The target is the cold shock protein of Arthrobacter globiformis.

Target sequence: MAQGTVKWFNAEKGFGFITPDDSDGDVFVHYSEIQTGGFKTLDENARVQFEIGQGAKGPQATGVTLV

Starting binder sequence: SLREAVEMFIVFAKRAIKDASLRPQVRGFYEELLREARGRPDIRRAAKRAYARVAREGATRGTLEELLRSLKAILRELEAQ

In silico complex, binder last:
């Protein structure tokens, strides 16, 4: 379980990047991993909690919730 | 889909031109594009040509700007079909 800050999220294409608190690289996030209930989008600079998994492009955030 | 992979790569490249910390992620987008272009050797060749300078010289502002122009050309080709 990791925490981080949303670097940016493009709602039109449904993806963005999260900067983890304790990692030296940004992590890809797809809208399908957003578990905020309503809209599948993330605000820039929002605080999030997530797991790091493996996706087609390499490491990606899964189970993303707001903190 | 192949078109969506190209579109996502374009969005990513625009960001990575302005934000060097994203540039290491470029290879993942390239590899996804190649996977989505399975069965389309014409698009795979175009993608490899588009990525050639990044592969040779690394992800810099200049090589990413060239990549972006090439990705937009690939998208126009897909839209024309």
């Amino acid at each position: 379980m990791a925490q981080g800050t949303v670097k940016w999220f493009n709602a039109e294409k449904g993806f963005g990047f999260i900067t983890p608190d304790d990692s030296d690289g940004d992590v890809f996030v797809h809208y399908s991993e957003i578990q905020t209930g309503g809209f599948k989008t993330l605000d820039e600079n929002a605080r999030v909690q997530f797991e790091i998994g493996q996706g087609a492009k390499g490491p990606q955030a899964t189970g993303v919730t707001l903190v | 889909s192949l078109r969506e992979a190209v579109e996502m790569f374009i969005v990513f490249a625009k960001r990575a031109i302005k934000d060097a910390s994203l540039r290491p992620q470029v290879r993942g987008f390239y590899e996804e594009l190649l996977r989505e272009a399975r069965g389309r050797p014409d698009i795979r060749r175009a993608a490899k040509r588009a990525y050639a300078r990044v592969a040779r010289e690394g992800a810099t502002r200049g090589t990413l700007e060239e990549l972006l122009r090439s990705l937009k050309a690939i998208l126009r080709e897909l839209e024309a079909q």

All structures and changes in binding described here are computed predictions, not measurements.

Does the binder bind the target better with R15I/D19R/S21T?

Prediction: No, far worse. In the starting binder, R15 on helix 1 rests against target W8, while loop residue D19 forms a salt bridge with target K7 and S21 on helix 2 hydrogen-bonds to it. The mutant cannot be placed reliably, so its contacts are unknown. An arginine facing that lysine may be repelled, but no single substitution can be blamed.

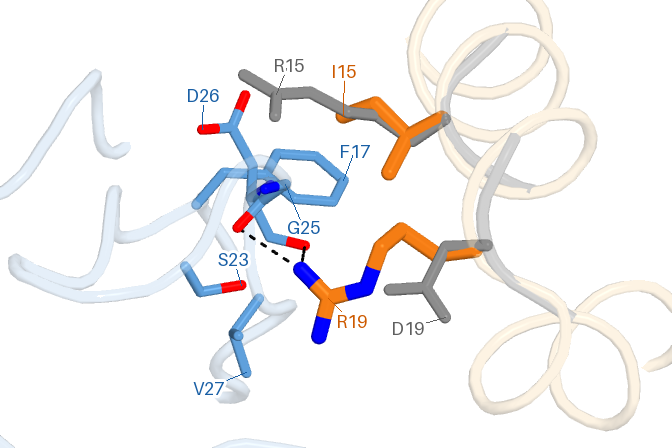
D19R and R15I, with the old binder laid onto the new pose, old side chains in gray, new ones in orange, and target residues including F17, D26 and V27 in blue. These views use one predicted model apiece and draw its polar contacts as dashes; the description keeps to bonds found in a majority of the models.

Is binding lost with L22Y/Q25H/E32D?

Prediction: Yes, modelled binding declines sharply from the starting design. On helix 2, Y22 keeps leucine's contacts with target W8 and F17, trades D26 for K7 and hydrogen-bonds to W8. Binder H25 retains target F17 and the D26 backbone hydrogen bond, and D32 retains the salt bridge with target K57. However, binder V11 shifts from target W8 and N10 to K13, so the combination may displace helix 1.

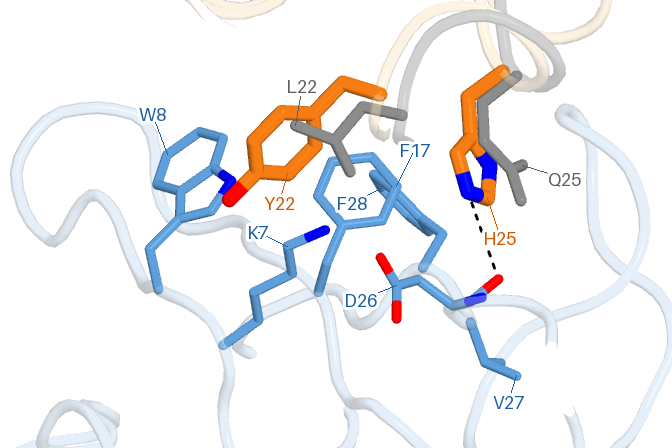
L22Y and Q25H with target residues including K7, W8, F17 and D26.

Would one anticipate the M8D mutant to bind less well than the starting design?

Prediction: Yes, weaker binding is anticipated. M8 on helix 1 lies against target F15 and F28. Aspartate still touches F15 and gains salt bridges with target K13 and K57, but loses F28, and nearby helix 1 contacts fall away. The new charge pairs apparently cannot compensate for removing a hydrophobic side chain from an aromatic surface.

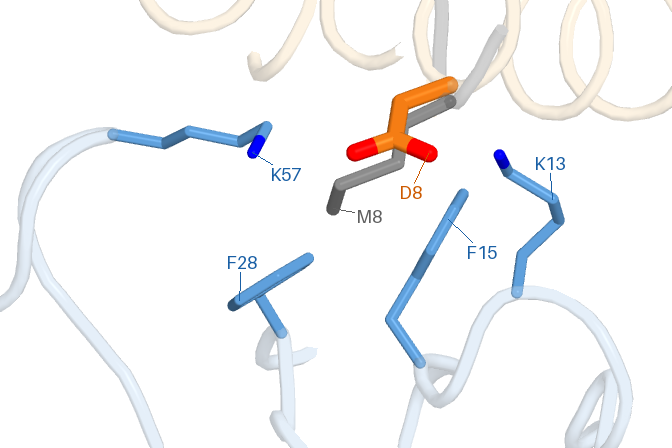
M8D with target K13, F15, F28 and K57.

Is E32D alone likely to be harmful to binding?

Prediction: No, likely beneficial, and this mutant becomes the best design so far. Both acids at this helix 2 position lie against target K57 and form a salt bridge with it, so the contacts do not explain the gain. Aspartate is one methylene shorter and may give up less flexibility to hold the lysine.

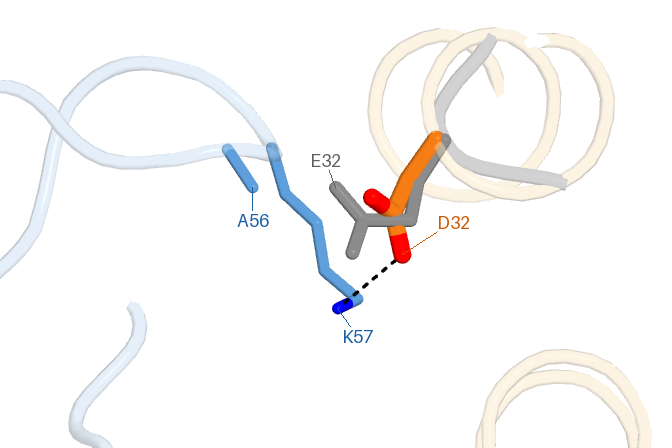
E32D with target A56 and K57.

Does the binder bind better when D42E is added?

Prediction: No, about the same, so D42 stays. Neither acid at this helix 3 position makes a lasting contact with the target. Binder S21 and L22 lose their interactions with target D26, at no evident cost.

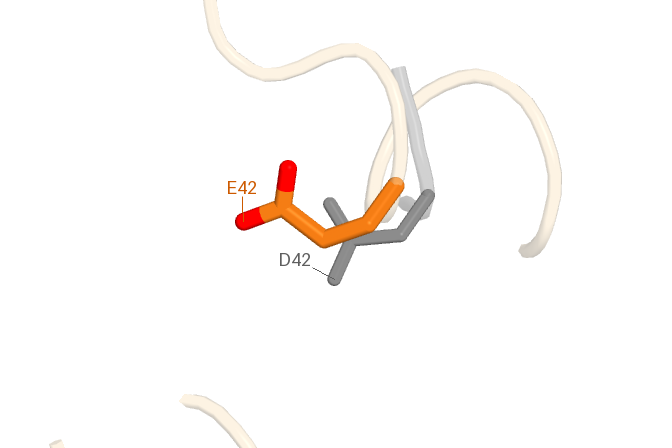
D42E, with no target residue near enough to be drawn.

Is binding lost with R15I/Q25K/R35V?

Prediction: Yes, computed binding falls far below that of the best design so far. Binder I15 still meets target W8, and K25 keeps target F17 and the hydrogen bond to the D26 backbone. Valine at helix 2 position 35 loses arginine's hydrogen bond to the backbone of target A56, and binder V11 and F12 slip off target W8 and F15, respectively. These losses may matter, but the substitutions' effects cannot be separated.

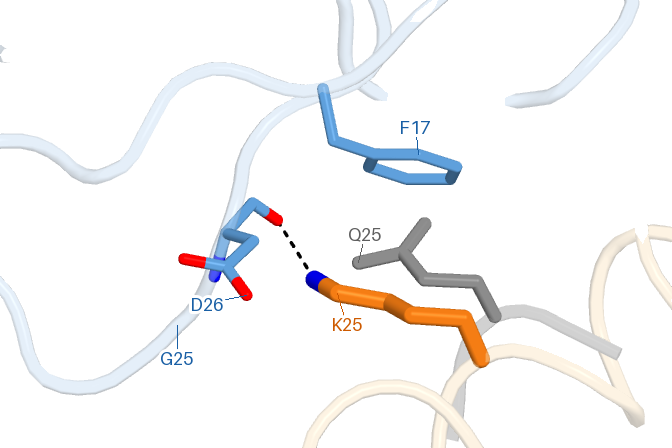
Q25K with target F17, G25 and D26.

Would one anticipate Q25W/L34V/L67F to bind less well than the best design so far?

Prediction: No; one would anticipate slightly better binding, and all three substitutions are carried forward. Binder Q25 touches target F17 and hydrogen-bonds to the D26 backbone. Tryptophan keeps both interactions and spreads across target V27, F28, K57, G58 and P59. Binder positions 34 (helix 2) and 67 (helix 4) have no stable target contact before or after. The broad indole ring is therefore the likeliest source of the small gain, though it is not tested alone here.

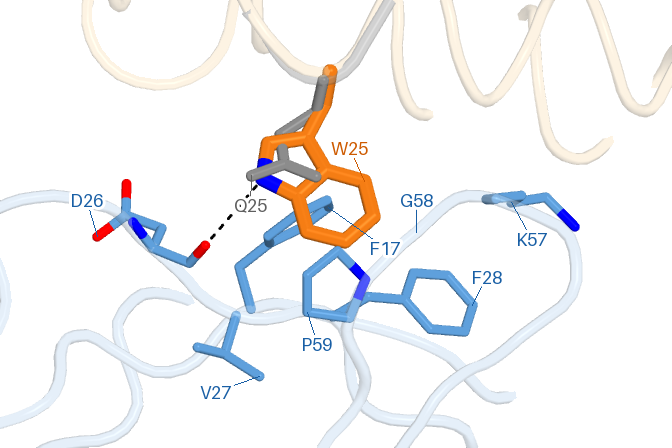
Q25W with target F17, D26, V27, F28, K57, G58 and P59.

Is A13I likely to be harmful to binding?

Prediction: No, likely neutral, and it is not kept. Although position 13 is on helix 1, neither alanine nor the bulkier isoleucine steadily engages the target. Binder M8 gains target K57, while V11 loses target W8 and L22 loses target D26, with little net effect.

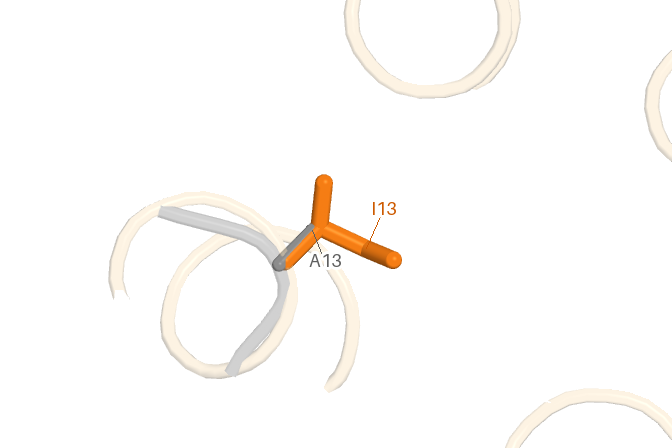
A13I, with no target residue within drawing distance.

Does the binder bind the target better with G28Q?

Prediction: No, worse. G28 on helix 2 only grazes target A56 and K57. Glutamine settles against K57, but binder W25 loses its contact with target G58. Glycine may be useful here because it leaves room for this stretch of the target to approach the tryptophan.

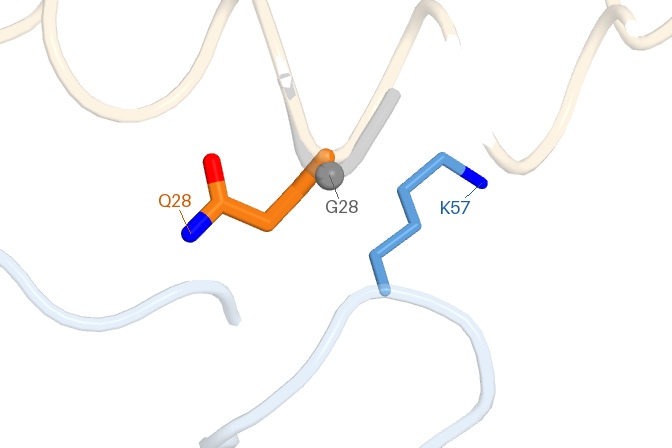
G28Q with target K57.

Is binding lost with F12L/I17L/E36Q?

Prediction: No, a gain is expected, and this mutant becomes the best design so far. On helix 1, F12 touches target F15 and F17, whereas the smaller leucine touches only F17. Binder positions 17 and 36 make no persistent target contact in either form. Binder D32 now also reaches target A56, while S21, L22 and W25 give up their interactions with target D26. Less bulk at position 12 may let the helices seat differently, but the credit belongs to the three substitutions together.

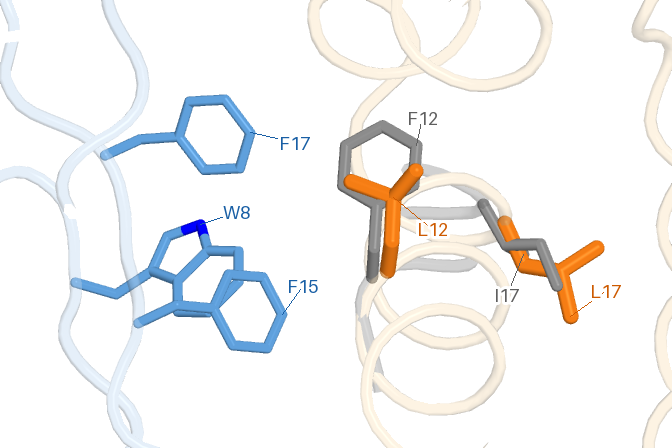
F12L and I17L with target W8, F15 and F17.

Would one anticipate K48E/Y51F/K72E to bind less well than the best design so far?

Prediction: No, comparable binding is anticipated, and the substitutions are not retained. Positions 48 and 51 on helix 3 and 72 on helix 4 stay out of regular contact with the target. That probably explains why reversing two charges and removing a hydroxyl group make so little difference.

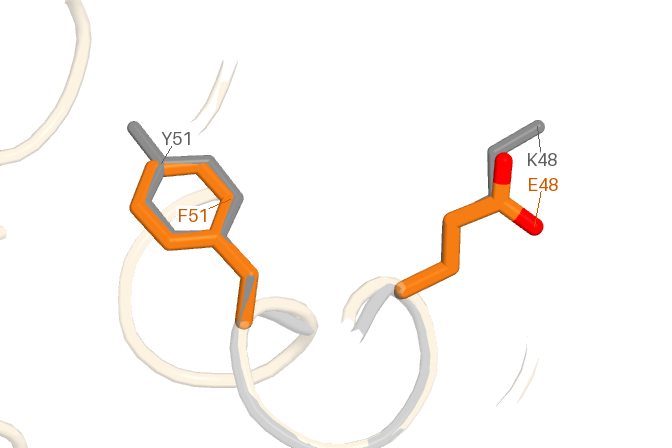
K48E and Y51F, with no target residue close enough to show.

Is W25F likely to be harmful to binding?

Prediction: Yes, likely harmful. Phenylalanine reaches the same target residues as tryptophan, plus D26, so the contacts at this position do not explain the decline. The smaller ring may fill the space less completely. Elsewhere, binder D19 comes close to the similarly charged target D26, and binder V11 loses target N10; either could contribute.

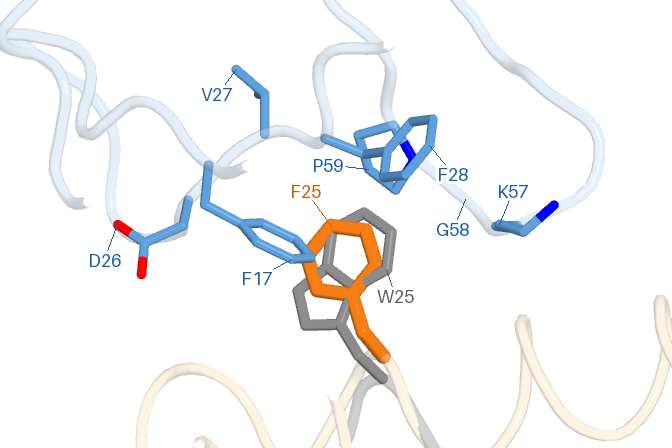
W25F with target F17, D26, V27, F28, K57, G58 and P59.

Does the binder bind the target better with F29E?

Prediction: No, far worse. F29 on helix 2 nestles among target F15, F17, F28 and K57. With glutamate there, no dependable arrangement of the complex emerges, so new contacts cannot be assigned. The substitution probably removes central hydrophobic packing and puts a charge where it would be costly to bury.

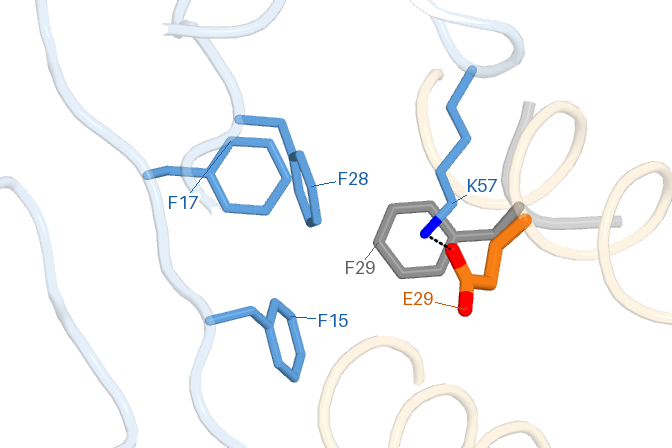
F29E with target F15, F17, F28 and K57.

Is binding lost with D32E?

Prediction: Yes, modelled binding declines. Binder D32 touches target A56 and K57 and forms a salt bridge with the lysine. Restored glutamate still touches K57 but loses the salt bridge and the A56 contact, and binder R35 loses its hydrogen bond to the A56 backbone. Together with the earlier E32D result, this suggests that the shorter acid fits this target loop better.

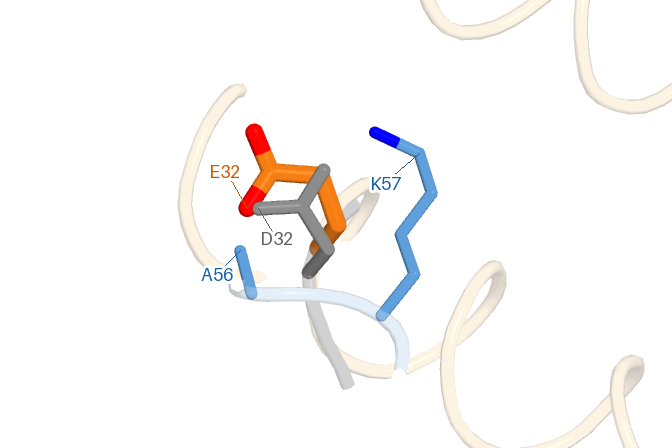
D32E with target A56 and K57.

The best design overall carries F12L/I17L/Q25W/E32D/L34V/E36Q/L67F. It has a confidently modelled interface and is predicted to bind far better than the starting design.

Final binder sequence: SLREAVEMFIVLAKRALKDASLRPWVRGFYEDLVRQARGRPDIRRAAKRAYARVAREGATRGTLEEFLRSLKAILRELEAQ

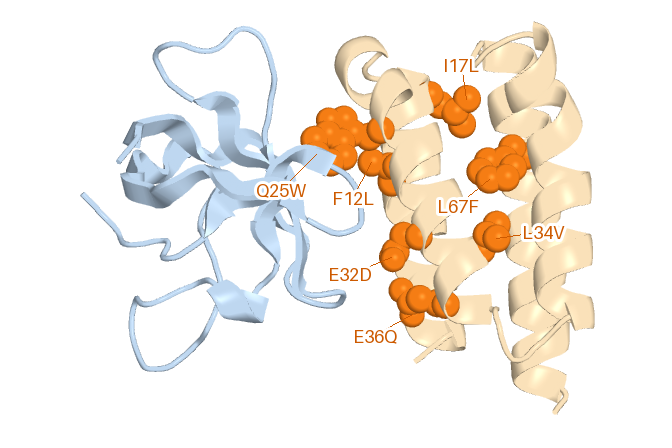
The whole final complex, with the target in pale blue, the binder in pale orange and the side chains that differ from the start as orange spheres.

The predictions favor a binder that covers the target's aromatic strand residues W8, F15, F17 and F28 with hydrophobic side chains: M8, V11 and L12 from helix 1, and L22, W25 and F29 from helix 2. At position 25, tryptophan is preferred to phenylalanine, while the support for leucine at 12 comes only from a combined mutant.

Around this center, the favored design pairs binder E7, D19 and D32 with target K13, K7 and K57, respectively, with aspartate preferred to glutamate at 32. It also keeps binder R15 against target W8, and hydrogen bonds from S21 to target K7 and from R35 to the backbone of target A56.

The predictions argue against acids at binder positions 8 and 29, glutamine in place of the small G28, and the combinations tried that replace R15 or L22. Substitutions confined to positions without target contact offer no predicted gain.